Fitting an antibody to a PIN family toxin

The surface this antibody covers spans two helices of its target, along with nearby loops, the N-terminus and a short stretch of strand. It mixes acidic side chains, small hydrophobic patches and exposed backbone. The target is a PIN family protein from Prosthecomicrobium hirschii, the toxin component of a toxin-antitoxin system, and the binder is an antibody Fv.

Target sequence: MIDPFLIDECLYPGLVGVANARGHHATHVVHRGLQGRRDEHLMPFILQGNFIFVTSNTRDFLRLYAREAIHPGLILFLPGNLDRDLQAEFFAIALDTVEAMDDLINKVVEVRSDRSVTIRTLSKG

Starting antibody: VH: QVQLQQSGAELVKPGASVKLSCTPSGFTSTSRLIQWVKQRPEQGLEWIGRILLRNGITKYDPKFQGKATITADTSSNTAYLQLSSLTSEDTAVYYCASPNPELGYSSGLHYWGQGTTVTVSS VL: DIEMTQSPSSLGVSVGEKVTMSCKSSQNLLNKYNGKNLLAWYQQKPGQSPKLLIYWASTRESGVPDRFTGTGSGTDFTLTISSVKAEDLAVYYCQQSYSKILTFGAGTKLELK

Backbone model:
């Protein structure tokens, strides 16, 4: 059983359906009434809920996650300006990777414009 | 038109190693999870483990850790199963298999290779 | 580990008979987020690779005749062949995909009487 996904405000809420169709629990920042919150104020919610966070806001969240000793994992779509179809494609690529992993604890999964995936460890130490 | 092409039969001595290959064709390049299954003569199917070709992530049944090593070559789109310290217990047909990526990895094994027979004989 | 128990281990049949076989899992295989039971059935004829018949407990794979029906949910699953043909003589395996470690049942061998 994979931890639930939280999909960031900048991404299409329909990605919840992509996760659910593949058998995963997911929600969206807007569905939780968290829209417009500063990124650092999302972190307690993410950590308390054990969410794997999904965003294209790479710089801000890499900085925030680097401060955490332990976190449930972070998924990044590195290209900006993805339309809905591309977001669904990128999320499917990320899900293929996540489903193959044991867990995402302290991991960052990056989906690149060429559809390659990088997995790396990121935590306070 | 999806096919999983496996390497040919192997006759090997106890204590040796063998490396089997599985090359998918007709798949999109983006979502290939290759699984390995062992079947001893007149026995059932045993799942060994799997590899995601995109990035080489593996998972093994604990029973095969130390016996089996699964690798991939992304440039040739080929998965490999290496079996070490061979004994008569390793005499089996080894299949590669893959789910339909459009249905997800939990939908079963839609595609199967033809199998590779490994015979361990002194 | 999710154990898969198949019964019977073998079954003698005549052409035209209805056949049922059982597969039980040690854990519930229902994924509550997509509503699918993560259970597959395979047919393996002598000298051949396994062939997927049924996935998600009850969905027939493309090209599988409608005489093959999968039913059940949770921990108890059944494969039914409504009217056996000679070409159906094989070993039938169930397999769970709920866990990241996949497991197969021991198989049910279907033989002519």
């Amino acid at each position: 059983m994979i931890d639930p996904f939280l999909i960031d405000e900048c991404l299409y809420p329909g990605l919840v359906g992509v996760a659910n169709a593949r058998g995963h629990h997911a929600t969206h920042v807007v569905h939780r009434g968290l829209q417009g919150r500063r990124d650092e104020h999302l972190m307690p919610f993410i950590l308390q809920g054990n969410f794997i966070f999904v965003t294209s806001n790479t710089r801000d969240f890499l900085r925030l996650y680097a401060r955490e000793a332990i976190h449930p994992g972070l998924i990044l779509f590195l290209p900006g300006n993805l339309d809905r179809d591309l977001q669904a494609e990128f999320f499917a690529i990320a899900l293929d990777t996540v489903e193959a992993m044991d867990d995402l604890i302290n991991k960052v999964v990056e989906v690149r414009s060429d559809r390659s995936v990088t997995i790396r460890t990121l935590s306070k130490g | 038109q999806v096919q999983l092409q496996q390497s040919g039969a192997e006759l090997v001595k106890p204590g040796a190693s063998v490396k089997l290959s599985c090359t998918p064709s007709g798949f999109t390049s983006t979502s290939r999870l290759i699984q390995w299954v062992k079947q001893r003569p007149e026995q059932g199917l045993e799942w060994i483990g799997r590899i995601l070709l995109r990035n080489g992530i593996t998972k093994y049944d604990p029973k095969f850790q130390g016996k089996a090593t699964i690798t991939a070559d992304t440039s040739s789109n080929t998965a490999y199963l290496q079996l070490s310290s061979l004994t008569s217990e390793d005499t089996a047909v080894y299949y590669c298999a893959s789910p339909n990526p459009e249905l997800g990895y939990s939908s079963g094994l839609h595609y199967w290779g033809q199998g590779t027979t490994v015979t361990v004989s002194s | 580990d999710i154990e898969m128990t198949q019964s019977p281990s073998s079954l003698g049949v005549s052409v035209g008979e209805k056949v049922t076989m059982s597969c039980k899992s040690s854990q519930n295989l229902l994924n509550k987020y997509n509503g699918k039971n993560l259970l597959a059935w395979y047919q393996q004829k002598p000298g051949q690779s396994p062939k997927l018949l049924i996935y998600w407990a009850s969905t027939r794979e493309s090209g599988v005749p409608d005489r093959f029906t999968g039913t059940g949910s949770g921990t108890d699953f059944t494969l039914t062949i409504s009217s056996v043909k000679a070409e159906d003589l094989a070993v039938y395996y169930c397999q769970q995909s709920y866990s990241k470690i996949l497991t197969f049942g021991a198989g049910t061998k279907l033989e002519l009487k």

All structures and binding changes here come from computational prediction, and none has been measured. Antibody residues carry H: or L: for the heavy or light chain, and target residues have no prefix. Numbering runs sequentially along each chain. Each candidate makes one replacement in the parent sequence, the best design so far, and is compared with it.

H:Arg50Val, in CDR-H2, is predicted to be very harmful. The arginine rests against Ala100 and hydrogen bonds to its backbone, while the valine version cannot be placed reliably on the target. Valine probably lacks both the reach and the hydrogen bond donor needed here.

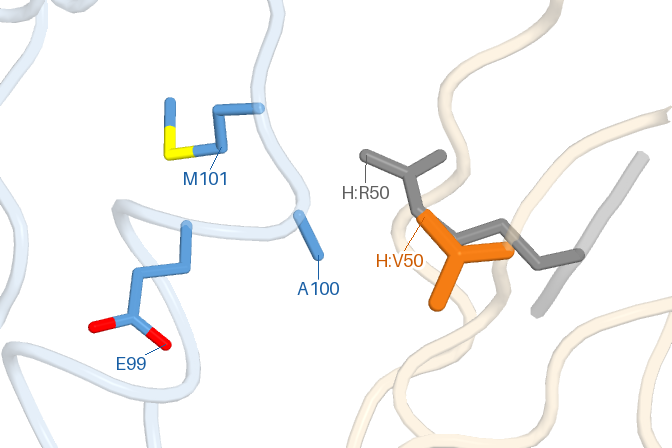
H:Arg50Val near Glu99, Ala100 and Met101, with the old side chain in gray, the new one in orange and target residues in blue. Dashes in these pictures mark polar contacts in a single prediction; the description keeps to bonds found in a majority of the models.

In the same loop, H:Asn55Phe is predicted to be harmless, with no real gain. A hydrogen bond to Thr97 gives way to packing against Thr97, Val117 and Ile119, but neighboring H:Arg54 loses its hold on Arg115 and Val117. The gains and losses may cancel, and the asparagine stays.

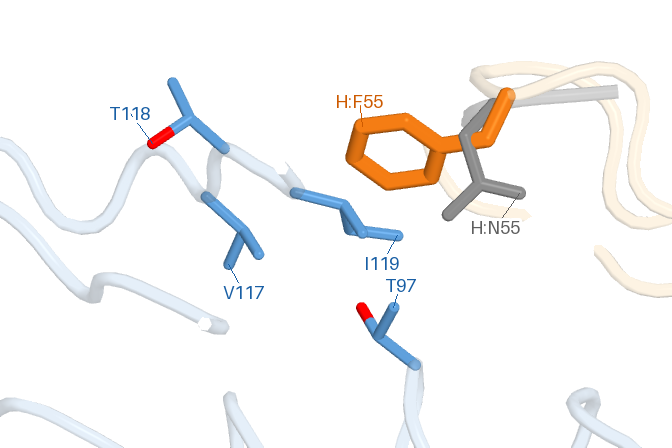
H:Asn55Phe beside Thr97, Val117 and Ile119, with the old antibody laid onto the new pose.

The prediction for L:Lys100Glu, in CDR-L3, is strongly harmful. Lysine donates hydrogen bonds to the backbone of Met101 and Asp102, and with glutamate no convincing complex emerges. A carboxylate cannot donate those bonds, and the nearby acids Glu99 and Asp102 probably repel it.

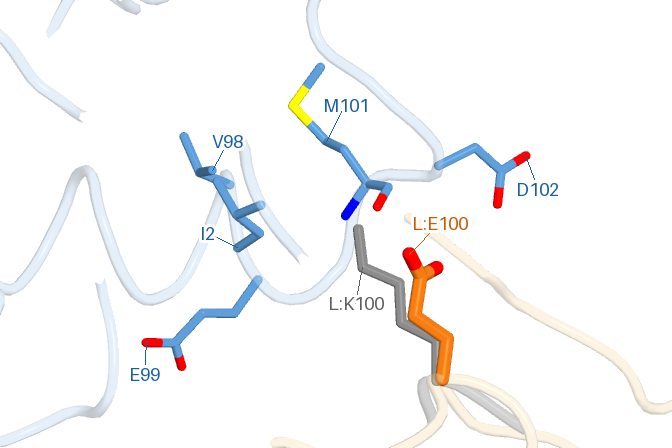
L:Lys100Glu with Glu99, Met101 and Asp102.

H:Tyr105Ala, in CDR-H3, is predicted to be helpful. Tyrosine lies against Asp96 and Glu99, whereas alanine keeps the Glu99 contact and adds a hydrogen bond to it from its own backbone. The backbone of H:Pro101 also gains a bond to Arg22, and CDR-L1 trades some packing on Gly23 and His24 for Met1 and Pro4. Removing the ring may let the loop settle more snugly. This candidate becomes the parent sequence.

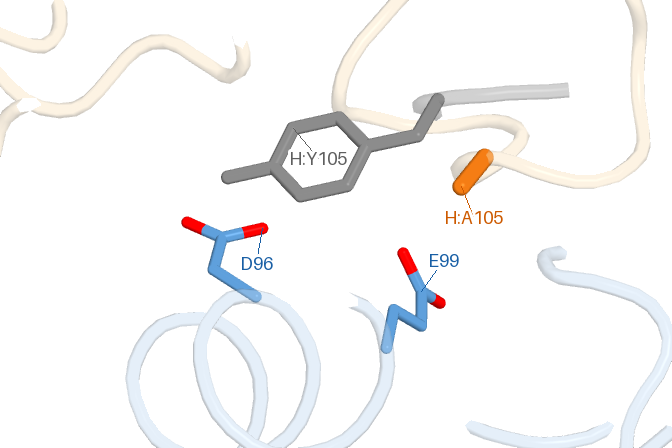
H:Tyr105Ala next to Asp96 and Glu99.

Back in CDR-H2, H:Leu52Asn is predicted to be very harmful. Leucine covers Asp96, Thr97 and Ala100 along one face of a helix, and without it the antibody's position becomes uncertain. Asparagine is similar in size but polar, suggesting that this spot needs a hydrophobic surface.

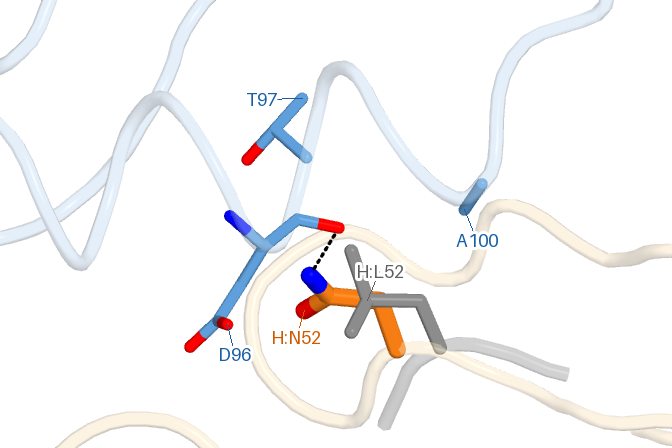
H:Leu52Asn with Asp96, Thr97 and Ala100.

H:Asn55Leu comes out as harmful in the prediction. In this parent sequence the asparagine only grazes Thr97 and Val117, while leucine sits against both and reaches Ile119. However, H:Leu52 loses Asp96, H:Arg54 loses Ile93, and the bond from H:Pro101 to Arg22 disappears. As with phenylalanine, extra packing here seems to cost contacts elsewhere.

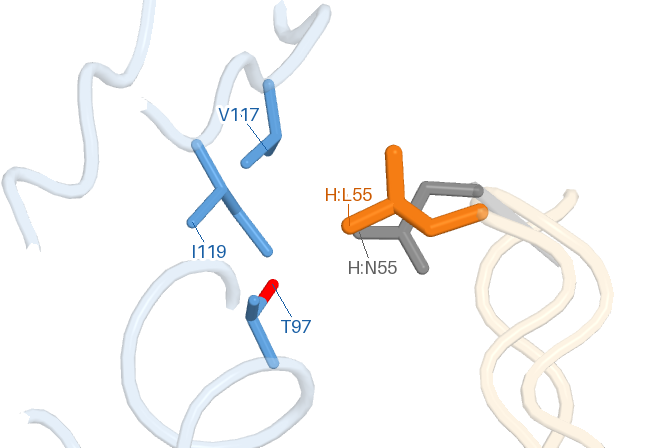
H:Asn55Leu beside Thr97, Val117 and Ile119.

The CDR-H3 replacement H:Leu103Gln is predicted to be harmful. Leucine merely brushes Ala21 and Arg22, and glutamine finds no lasting partner. The backbone bonds from H:Pro101 to Arg22 and H:Ala105 to Glu99 both vanish, so the leucine may matter mainly for the shape of the loop.

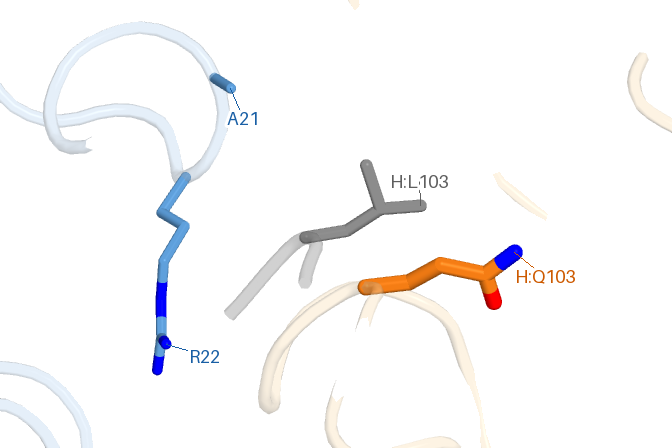
H:Leu103Gln near Ala21 and Arg22.

For H:Pro101Phe, the predicted effect is harmful. The proline's backbone bonds to Arg22, whereas phenylalanine makes no consistent target contact, and L:Asn34 loses its bond to the Gly23 backbone. Proline's rigid ring plausibly keeps this part of CDR-H3 facing its partner.

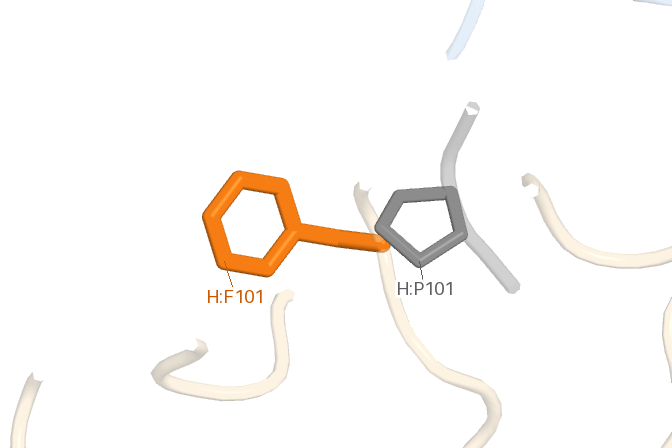
H:Pro101Phe, with no target residue close enough to be drawn.

Further along CDR-H3, H:Ser106Phe is predicted to be helpful. Serine hardly reaches Arg22, but the phenyl ring nestles against Ile2, His24 and Glu99. It probably fills a space where three separate stretches of the target meet, outweighing a lost contact between L:Tyr33 and Met1. The replacement joins H:Tyr105Ala in the parent sequence.

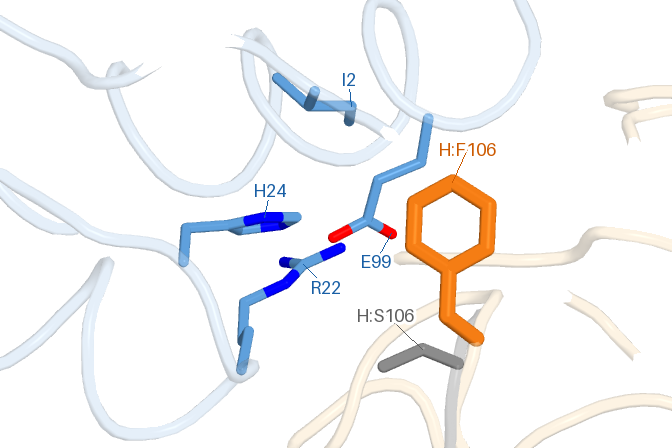
H:Ser106Phe among Ile2, Arg22, His24 and Glu99.

H:Leu52Arg is predicted to be severely harmful. Leucine now rests on Asp96 and Ala100, and the arginine version has no dependable binding arrangement. A positive charge near Asp96 might look attractive, but arginine and asparagine together suggest that compact nonpolar packing matters more.

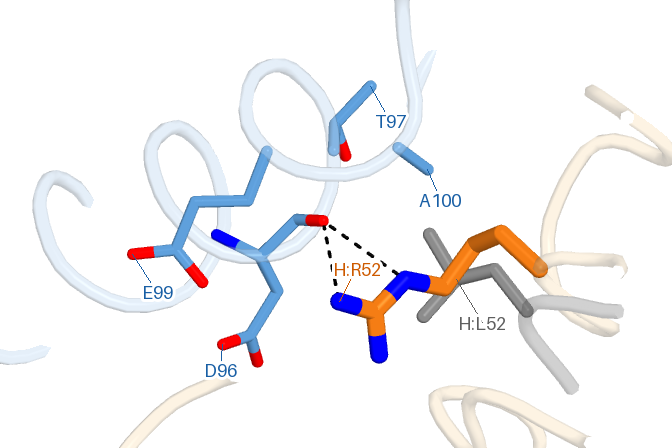
H:Leu52Arg with Asp96, Thr97, Glu99 and Ala100.

In CDR-L1, L:Asn31Leu is predicted to be very harmful. Asparagine sits against Met1, while leucine meets His25 with the antibody docked differently. The small polar side chain may support the loop's original fit, though the contacts alone do not explain so large a loss.

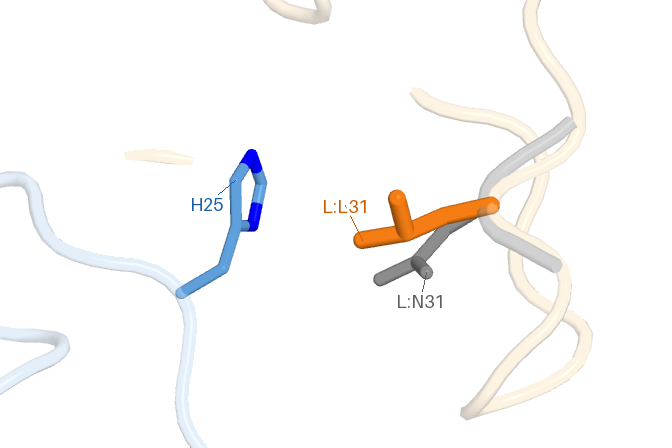
L:Asn31Leu near His25, with the old antibody laid onto the new pose.

L:Leu38Met, also in CDR-L1, is predicted to be harmless and leaves things about level. Leucine touches Met1, and methionine holds no regular contact with the target. That packing apparently contributes little by itself. The parent sequence keeps leucine.

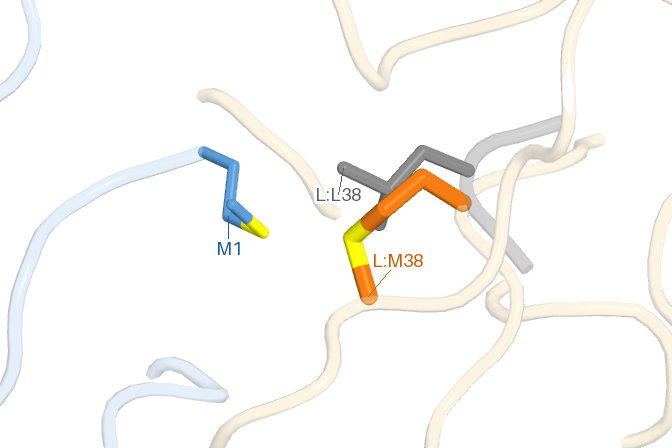
L:Leu38Met beside the target's Met1.

With L:Tyr33Glu, the prediction is strongly harmful. Tyrosine lies across Ile2, Asp3, Pro4 and His25 and hydrogen bonds to Asp3. Glutamate instead touches Thr27 and forms a salt bridge with Arg32 in a different pose. Losing the broad ring and bringing a negative charge toward Asp3 probably undermine the original fit, and the new salt bridge does not make up for it.

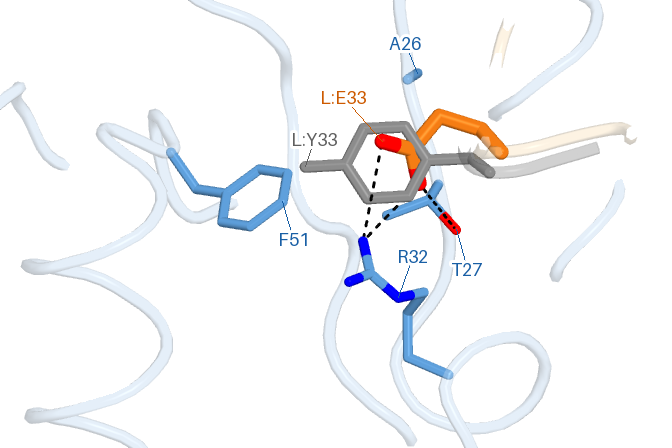
L:Tyr33Glu near Thr27 and Arg32, with the old antibody laid onto the new pose.

L:Lys100His is predicted to be harmless, with essentially no change. Like lysine in this parent sequence, histidine bonds to the backbone of Glu99 and Met101 and leans on Asp102. Since histidine is often uncharged, the contrast with glutamate suggests that donating hydrogen bonds matters more than a full positive charge. Lysine is retained.

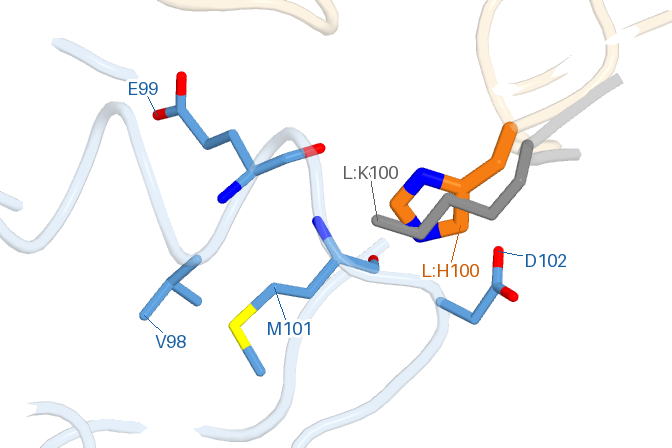
L:Lys100His with Val98, Glu99, Met101 and Asp102.

The candidate carrying H:Ala105Lys is predicted to be very harmful to binding. Lysine preserves alanine's contacts with Glu99 and adds a bond to that residue's backbone, yet H:Phe106 stops packing against Glu99, as does H:Lys59 against Asp102. These modest shifts do not fully explain the drop. Since alanine outperforms both tyrosine and lysine, crowding is a reasonable guess.

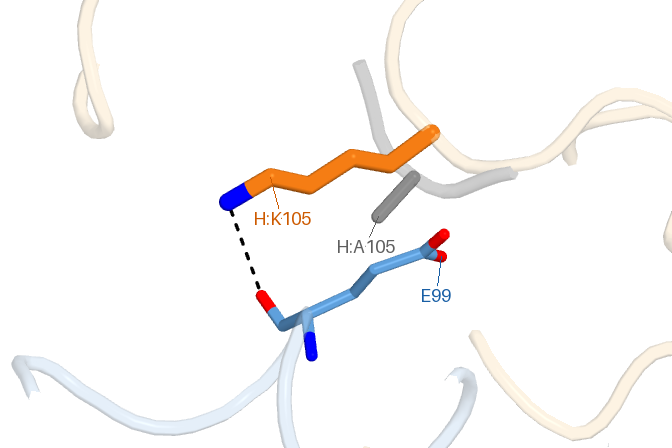
H:Ala105Lys next to Glu99.

L:Leu38Tyr is predicted to be helpful. Tyrosine keeps leucine's contact with Met1 and adds a hydrogen bond to the Gly23 backbone, while L:Tyr33 regains Met1. Its hydroxyl offers a bond that neither leucine nor methionine makes, which may explain the gain. The replacement is carried forward.

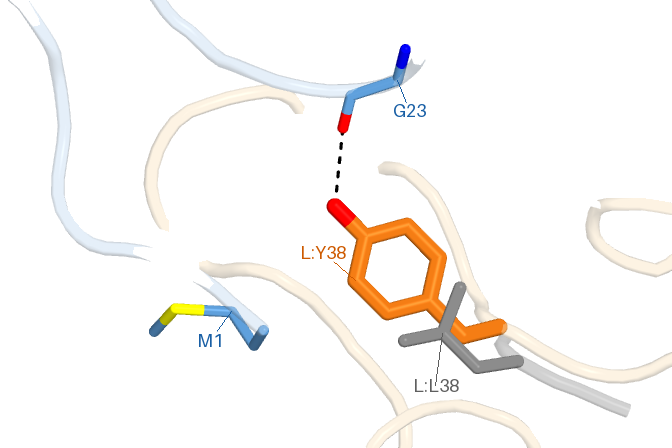
L:Leu38Tyr with Met1 and Gly23.

The best design overall is H:Tyr105Ala + H:Ser106Phe + L:Leu38Tyr. Its predicted binding is far better than that of the starting antibody, and its interface is modelled with confidence.

Final antibody: VH: QVQLQQSGAELVKPGASVKLSCTPSGFTSTSRLIQWVKQRPEQGLEWIGRILLRNGITKYDPKFQGKATITADTSSNTAYLQLSSLTSEDTAVYYCASPNPELGAFSGLHYWGQGTTVTVSS VL: DIEMTQSPSSLGVSVGEKVTMSCKSSQNLLNKYNGKNYLAWYQQKPGQSPKLLIYWASTRESGVPDRFTGTGSGTDFTLTISSVKAEDLAVYYCQQSYSKILTFGAGTKLELK

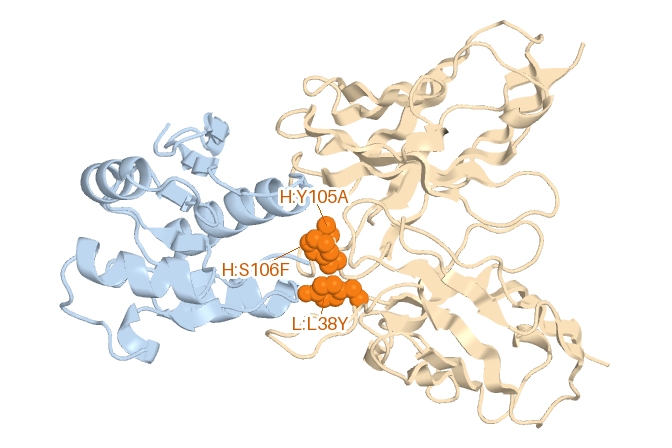
The whole final complex, with the target in pale blue, the antibody in pale orange and the side chains that differ from the start as orange spheres.

Along the target's stretch from Asp96 to Asp102, the predictions favor a compact hydrophobic side chain at H:52, flanked by hydrogen bond donors that reach the target's backbone: arginine at H:50 and lysine or histidine at L:100. In CDR-H3 they favor a small residue at H:105 beside an aromatic ring at H:106, with H:Pro101 and H:Leu103 preserved. Around the target's N-terminus and Gly23 loop, they favor tyrosines at L:33 and L:38 and asparagine at L:31.

The predictions argue against glutamate at L:33 or L:100, polar or charged side chains at H:52, and bulk at H:105, and they show no benefit from extra hydrophobic packing at H:55. On this surface, a new contact appears most useful when the surrounding backbone hydrogen bonds and overall pose survive.